# Minibinder swaps against a DUF3015 domain-containing protein

The target was a DUF3015 domain-containing protein from a Betaproteobacteria bacterium.

Target sequence: MKTLSPTLAALAVAGALSAAGAAQAATVTECRAAVGFNAASGAWGAVAASTDYFLSRRTVGSCEVKVVGSSSKGKPTTSTLLLGGPMTQDECSLYNYLSSVDSKLNQAKVSDAYVMISGMVAKVGDLFATGKLGAAGYEKILPAAQAAQQCIYELMTTP

Starting binder: EELEVKKDATEEEVKEVVREAFKDSELKVHNIEVEEVFGKFWAVTVYLSKEDEFNEDTATFRFYFVEKV

This is the structural model for those sequences.
């Protein structure tokens, strides 16, 4: 029996003002942390910890990740982060989704970041549904990607 | 170096834009796979090698997001 109350955890919600909810608007820095670009944490870290659960037979010897940054003159710059393999193409594609999300957040293109993180969430679901990502990897990656997605959604909708 | 395509571009038009980017490259394009991302971007994987025959062990994959404008 699984029951869930939609308001069970709310402590200070009884008043006319829910200042905690209003004061917890997401920031670009928080959302970039949830993405975890090139870190052992966040969605990136979940992917990196799940290499053995990518089940496609084809691997690459290295993964080129495109990184778009900003120069001191305000023009976008591009560079390549080279990740050592072997890894599947599917794993490499997820790093590139996350790099794109991070780059869009860094450029204040929040709506584009939301599209990209949503694309990653959909890709993770498809990889699991088609047998290309094992359940243990799916259970680690999906929640982390969804946490980043939720952060970016909140950032996008904050007045 | 972000690539763009028309909003109504076909998959083949997207692939051609990407092939043109490698026109003068030492790397040979062996395949291009594309997927739409919610009608706003194309996710593009380019299979590259210096050799005439594709070899997964020595190949390079490049990933692009091509904006639909």
């Amino acid at each position: 029996m699984k029951t869930l109350s939609p308001t069970l955890a709310a402590l200070a919600v009884a008043g006319a003002l829910s200042a905690a909810g209003a004061a917890q608007a997401a920031t670009v820095t928080e959302c970039r942390a949830a993405v975890g670009f090139n870190a052992a944490s966040g969605a990136w870290g979940a992917v990196a910890a799940s290499t053995d659960y990518f089940l496609s037979r084809r691997t690459v010897g290295s993964c080129e990740v495109k990184v778009v940054g900003s120069s001191s003159k305000g023009k976008p710059t591009t560079s390549t982060l080279l990740l050592g393999g072997p890894m599947t193409q599917d794993e490499c594609s997820l790093y590139n989704y996350l790099s794109s999300v991070d780059s869009k957040l860094n450029q204040a293109k929040v709506s584009d970041a939301y599209v990209m993180i949503s694309g990653m969430v959909a890709k993770v679901g498809d990889l699991f549904a088609t047998g290309k990502l094992g359940a243990a990897g799916y259970e680690k990656i999906l929640p982390a990607a969804q946490a980043a997605q939720q952060c970016i959604y909140e950032l996008m909708t904050t007045p | 170096e972000e690539l763009e395509v028309k909003k109504d571009a076909t998959e083949e038009e997207v692939k051609e834009v990407v092939r043109e980017a490698f026109k003068d490259s030492e790397l040979k394009v062996h395949n291009i796979e594309v997927e739409e991302v919610f009608g706003k971007f194309w996710a593009v994987t380019v299979y590259l090698s210096k050799e005439d025959e594709f070899n997964e062990d020595t190949a390079t994959f490049r990933f692009y997001f091509v904006e639909k404008v």

All structures and changes in binding described here were predicted by computation, and none was measured.

## The binder's fourth strand and its loops

The first mutant carried p.Phe65Thr, in the binder's fourth strand, where the phenylalanine lay against the target's helical residues Asn96, Tyr97, Ser100 and Met116. By the score it was level with the starting design, which remained the running best. Threonine reached only Met116, but hydrogen bonds appeared elsewhere: from binder Thr45 to target Gln89, from binder Tyr47 to target Arg58, and between the backbones of binder Phe61 and target Glu64. These may have made up for the lost packing.

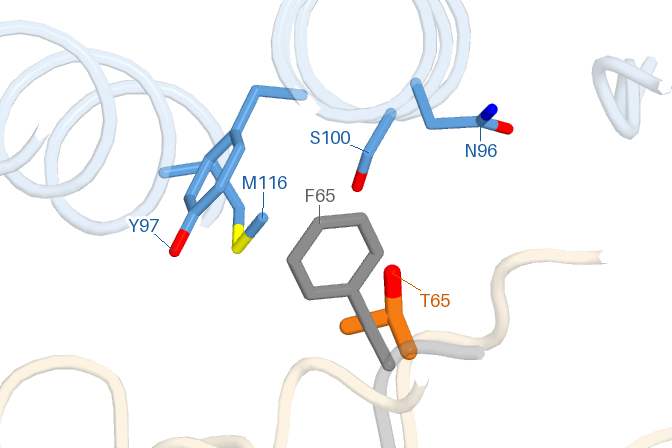
The p.Phe65Thr site, with the old side chain in gray, the new one in orange, and target Asn96, Tyr97, Ser100 and Met116 in blue. The close-ups each come from a single predicted structure, whose polar contacts are dashed; some don't hold up in repeat predictions, and the text doesn't count them.

The next mutant combined p.Lys15Tyr, p.Phe38Asn and p.Glu56Tyr. Binder Lys15, in the first helix, had no lasting contact with the target. Of the two loop residues, Phe38 rested on target Val115, Ser118 and Gly119, and Glu56 formed a salt bridge with target Arg58. The mutant was inferior by the score, and its position on the target could not be predicted with confidence. Losing either the nonpolar contact or the charge pair could have been responsible.

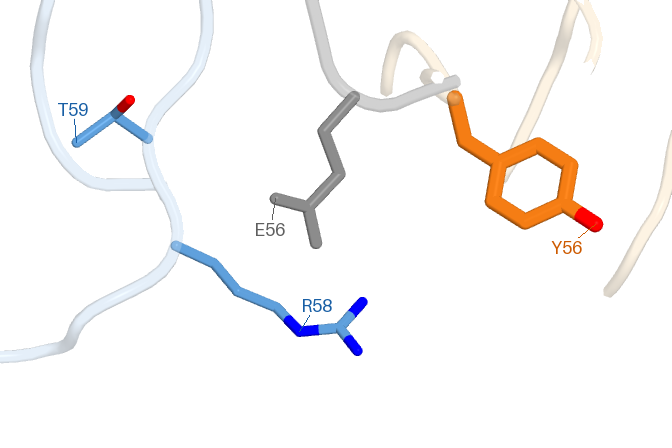
The p.Glu56Tyr swap near target Arg58 and Thr59, with the mutant laid onto the earlier design's pose.

The swap p.Glu56Ile changed only the loop glutamate that packed against and paired with target Arg58. The score put this mutant below the running best, again without a dependable binding pose. Isoleucine cannot pair with an arginine, so the salt bridge probably helped to position the starting binder.

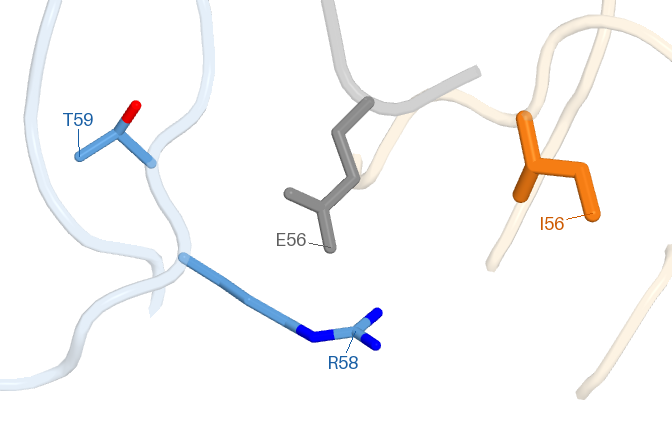
The p.Glu56Ile swap beside target Arg58 and Thr59, superimposed on the earlier design's pose.

## The face against the target's helices

In the fourth strand, p.Phe63Met replaced a ring that sat on target Ser93 and Asn96. This mutant was superior by the score and became the running best. Methionine kept both contacts and added target Tyr97, although binder Thr60 stopped packing against target Glu64. A flexible chain may have followed this largely polar helix surface more easily than the phenyl ring had.

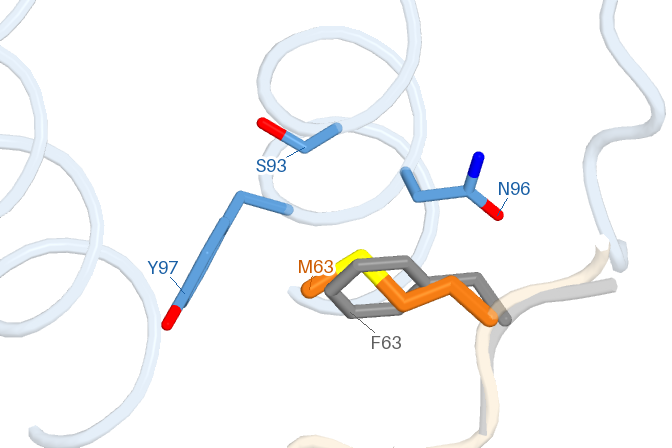
The p.Phe63Met swap with target Ser93, Asn96 and Tyr97.

With Met63 in place, p.Phe65Leu altered the binder ring that covered target Asn96, Tyr97, Ser100 and Met116. The result was far inferior by the score, and no reliable pose emerged. Leucine is hydrophobic but lacks a flat aromatic face, which may have mattered. Size alone did not explain the drop, since the still smaller threonine had been tolerated in the starting design.

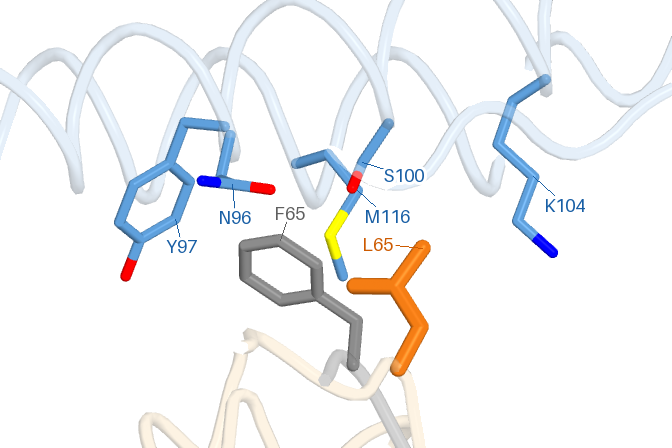
The p.Phe65Leu swap among target Asn96, Tyr97, Ser100, Lys104 and Met116.

Three swaps came together in the following mutant: p.Glu2Arg, p.Glu33Gln and p.Phe38Trp. Binder Glu2 only grazed target Val68, Glu33 in the second strand formed a salt bridge with target Arg58, and Phe38 lay on target Val115, Ser118 and Gly119. By the score, the combination was much inferior to the running best. Its placement was uncertain, so no new contacts could be assigned. The lost charge pair and the bulkier ring were both plausible causes.

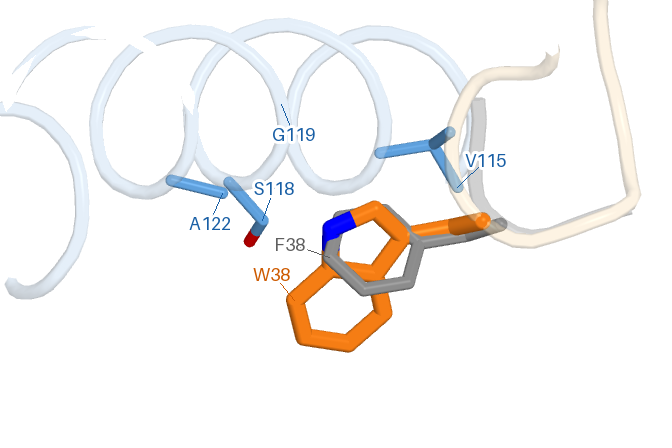
The p.Phe38Trp swap next to target Val115, Ser118, Gly119 and Ala122.

The swap p.Phe65Trp put a larger ring where the binder's phenylalanine met target Asn96, Tyr97, Ser100 and Met116. It proved inferior by the score. Tryptophan kept the last three contacts and hydrogen-bonded to Ser100, but lost Asn96. Binder Thr60 regained target Glu64, while binder Phe41 lost target Lys104 and binder Glu67 no longer sat near the like charge of target Asp112. The extra bulk may have shifted this end of the binder, at a cost that the new hydrogen bond did not repay.

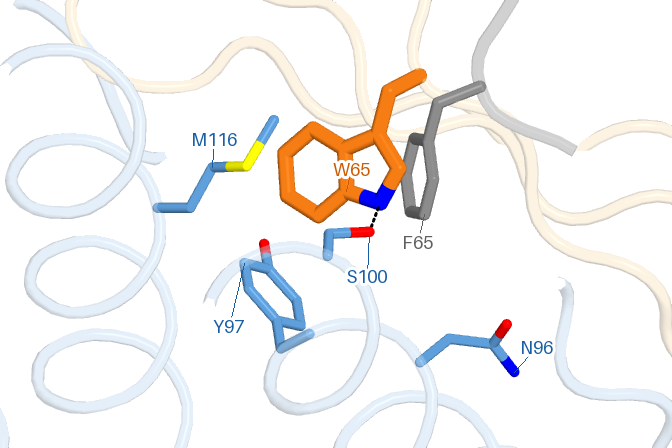
The p.Phe65Trp swap with target Asn96, Tyr97, Ser100 and Met116.

Next, p.Met63His replaced the binder methionine that touched target Ser93, Asn96 and Tyr97. The score rated this mutant superior, and it took over as the running best. Histidine kept Ser93 and Asn96 and exchanged Tyr97 for Gln89 and Cys92, while binder Tyr47 stopped packing on Gln89. A compact polar ring probably suited this stretch of helix better than either nonpolar side chain.

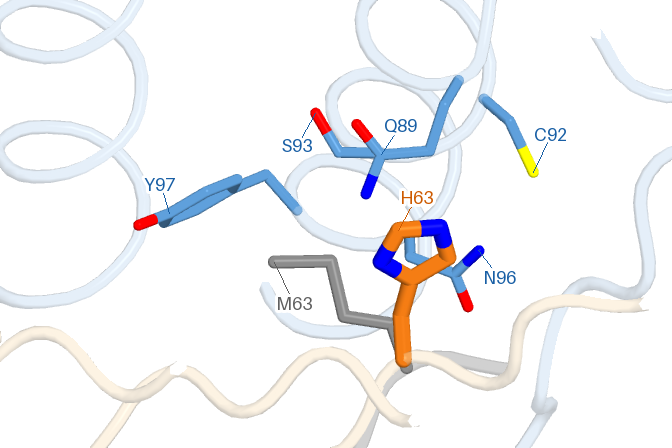
The p.Met63His swap with target Gln89, Cys92, Ser93, Asn96 and Tyr97.

## The third strand and the region around target Arg58

One mutant joined p.Glu33His, p.Phe41Arg and p.Glu56Gln. Binder Glu33 paired with target Arg58, and Phe41, in the third strand, packed against target Lys104, Asp112, Val115 and Met116. By this stage binder Glu56 only brushed target Arg57, Arg58 and Thr59. The mutant came out far inferior by the score, with no trustworthy pose. It had removed two acids near the target's arginines and put a positive charge beside Lys104 and two nonpolar residues, and any of these changes could have contributed.

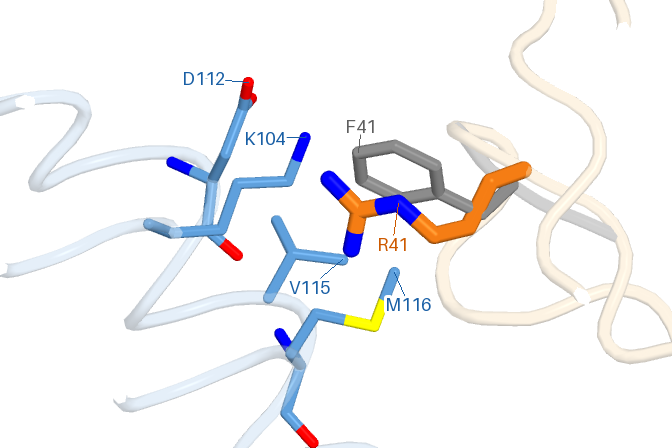
The p.Phe41Arg swap near target Lys104, Asp112, Val115 and Met116, overlaid on the earlier design's pose.

Another carried p.Phe41Tyr, p.Tyr47Arg and p.Tyr64His. Binder Phe41 had the same four partners, Tyr47 in the same strand hydrogen-bonded to target Arg58, and binder Tyr64 lightly touched target Lys66. The score judged this set greatly inferior. Tyr41 kept all the packing and added hydrogen bonds to target Lys104 and Asp112, whereas His64 made no stable contact and Arg47 sat close to target Arg58. Repulsion between the arginines was the likeliest culprit, though that swap was not tested alone.

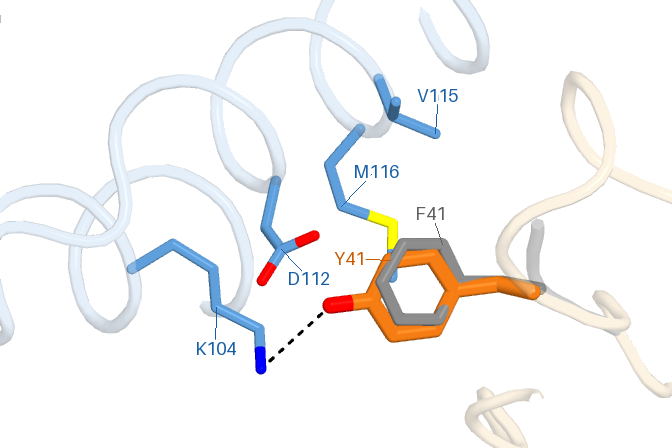
The p.Phe41Tyr swap with target Lys104, Asp112, Val115 and Met116.

The pair p.Glu1Ile and p.Phe41Asp changed the binder's first residue, which skimmed target Lys66 and Thr78, and the ring lying on target Lys104, Asp112, Val115 and Met116. This mutant was also far inferior by the score and could not be placed confidently. Aspartate offers little surface to Val115 and Met116 and would be expected to repel Asp112, making it the more probable cause.

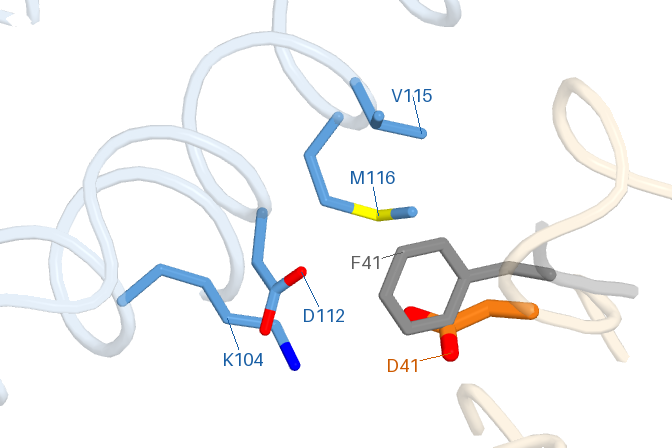
The p.Phe41Asp swap beside target Lys104, Asp112, Val115 and Met116.

The single swap p.Phe61Met replaced a fourth-strand ring that packed on target Val60 and Gln89. By the score, it was inferior by a wide margin. Methionine kept both partners and added target Cys92, while binder Phe41 lost target Lys104. These contacts did little to explain so large a drop. The ring's rigid shape may have mattered more than how many residues it touched.

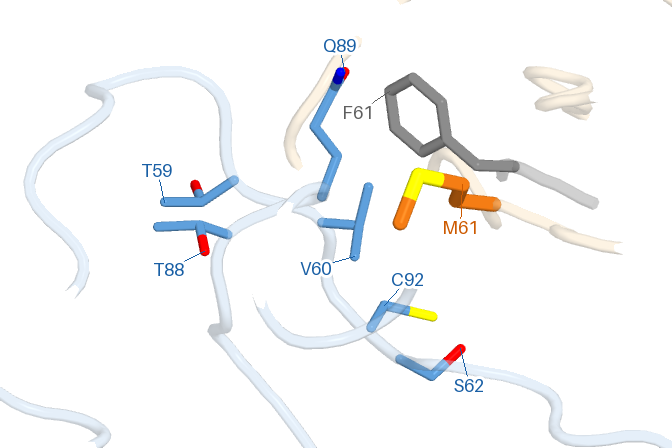
The p.Phe61Met swap among target Thr59, Val60, Ser62, Thr88, Gln89 and Cys92.

On its own, p.Glu33Gln removed the charge from the binder residue that formed a salt bridge with target Arg58. The score found it inferior to the running best. Glutamine made only a glancing contact with target Gln89, and binder Arg62 stopped packing on target Glu64. Because glutamine and glutamate are so similar in shape, the result pointed to the negative charge as the useful feature.

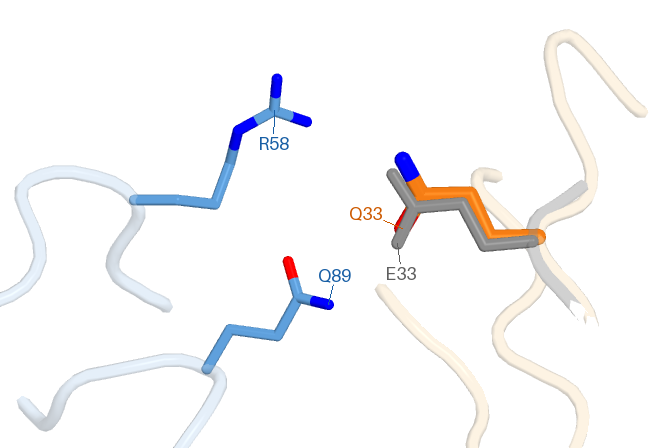
The p.Glu33Gln swap with target Arg58 and Gln89.

## The target's strand edge and the patch around Val115

The swaps p.Thr45Lys, p.Glu51Asp and p.Arg62Glu were made together. Binder Thr45, in the third strand, scarcely reached target Gln89, and Glu51, in a loop, had no regular partner. Binder Arg62, in the fourth strand, packed against target Glu64 and formed a salt bridge with it. The mutant was superior by the score, so all three swaps entered the running best.

Lys45 packed on target Gln89, and Asp51 still had no steady contact. Glu62 sat near the like charge of target Glu64 but gained packing and a salt bridge with target Lys66. Elsewhere, binder Asp57 paired with target Arg57, binder Thr60 packed on target Glu64, and the backbone of binder His63 hydrogen-bonded to that of Glu64. Binder Phe61 lost target Val60. A closer fit along the target's strand may have outweighed the repulsion, but no single swap could be credited.

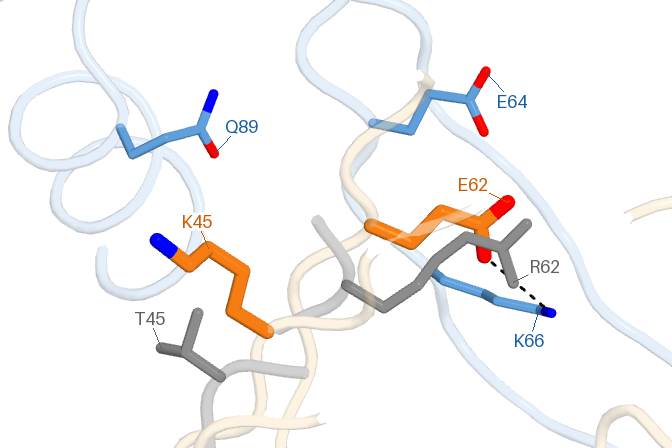
The p.Arg62Glu and p.Thr45Lys swaps with target Glu64, Lys66 and Gln89.

The swap p.Phe38Tyr added a hydroxyl to the binder's loop ring that rested on target Val115, Ser118 and Gly119. The mutant was far inferior by the score. Tyrosine touched the same three residues, and the only contact lost was the salt bridge from binder Asp57 to target Arg57. The contacts left the size of the drop unexplained, although the hydroxyl may have lacked room or a partner against the helix.

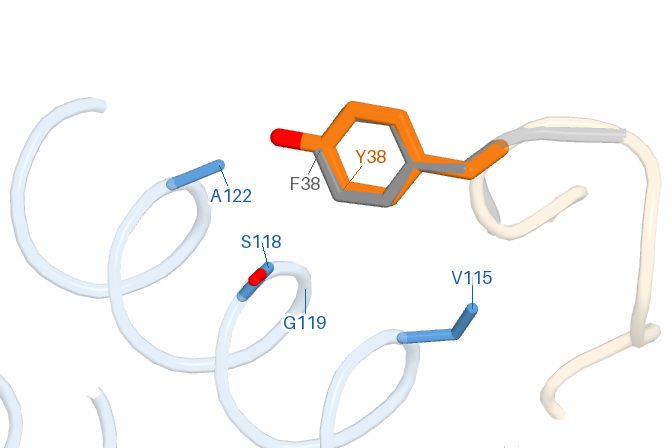
The p.Phe38Tyr swap with target Val115, Ser118, Gly119 and Ala122.

The same chemical change was made twice in the mutant carrying p.Phe22Tyr and p.Phe41Tyr. Binder Phe22, in the first helix, had no persistent target contact, while Phe41 packed on target Lys104, Asp112, Val115 and Met116. This pair was superior by the score and became the running best.

Tyr22 remained out of steady contact. Tyr41 packed on Val115 and Met116 and hydrogen-bonded to Asp112. Backbone hydrogen bonds formed from binder Glu56 to target Gly61 and from binder Ala59 to target Ser62, and binder Asp57 traded its salt bridge with target Arg57 for packing on target Val60. Tyrosine plausibly suited position 41 by serving both the nonpolar patch and the acid beside it. That suggested its earlier companions, Arg47 and His64, accounted for the earlier drop, but Tyr41 was never tested alone and Tyr22 may have contributed here.

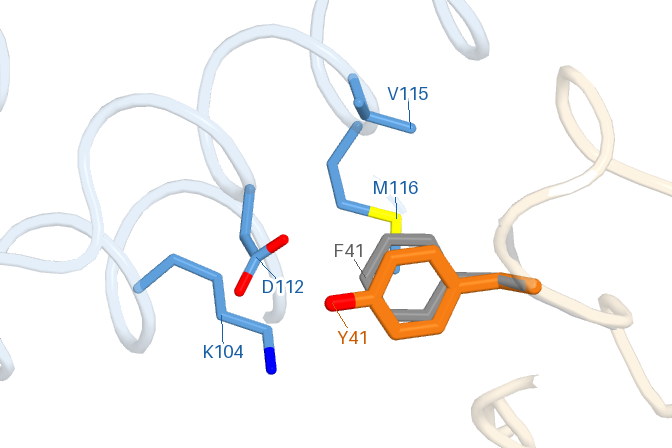
The p.Phe41Tyr swap beside target Lys104, Asp112, Val115 and Met116.

## What the target wanted from a binder

That last mutant was the best overall, far superior to the start by the score and with a confidently predicted interface. It carried p.Phe22Tyr, p.Phe41Tyr, p.Thr45Lys, p.Glu51Asp, p.Arg62Glu and p.Phe63His.

Final binder: EELEVKKDATEEEVKEVVREAYKDSELKVHNIEVEEVFGKYWAVKVYLSKDDEFNEDTATFEHYFVEKV

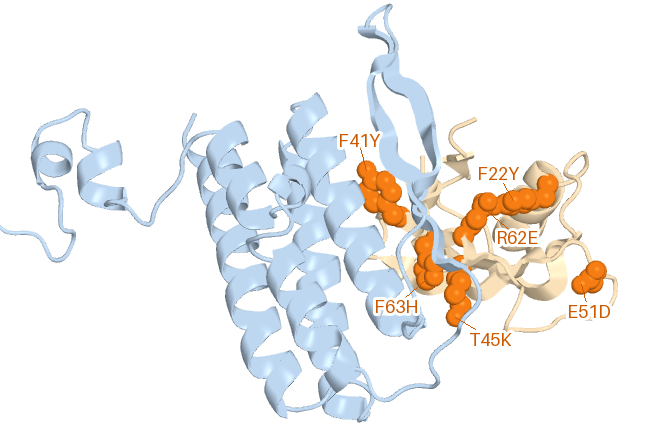
The whole final complex, with the target in pale blue, the binder in pale orange and the side chains that differ from the start as orange spheres.

Against the target's helices, the predictions favored well-fitted rings. Binder position 38 did best with phenylalanine on target Val115, Ser118 and Gly119, and position 41 with an aromatic on Val115 and Met116, probably tyrosine for its bond to Asp112. Position 65 favored phenylalanine over leucine or tryptophan, though threonine had matched it in the starting design. Position 63 favored histidine, which in the final model hydrogen-bonded to target Gln89 and packed on Cys92, Ser93 and Asn96. Binder Val37 on target Tyr97 and Glu35 paired with target Lys123 persisted but were never varied.

Along the target's loop and strand from Gly61 to Lys66, the favored design made backbone hydrogen bonds through binder residues 56, 59, 61 and 63, and kept phenylalanine at 61. Acids were preferred at binder positions 33 and 56, near target Arg57 and Arg58. Binder Lys45 and Glu62 were supported only as part of a group, and the Glu62 salt bridge was absent from the final model.

The predictions argued against removing the acids at 33 and 56, adding a hydroxyl at 38 or replacing the ring at 61 with methionine. On the weaker evidence of combined swaps, they also disfavored a charged residue at 41 and an arginine at 47 facing target Arg58.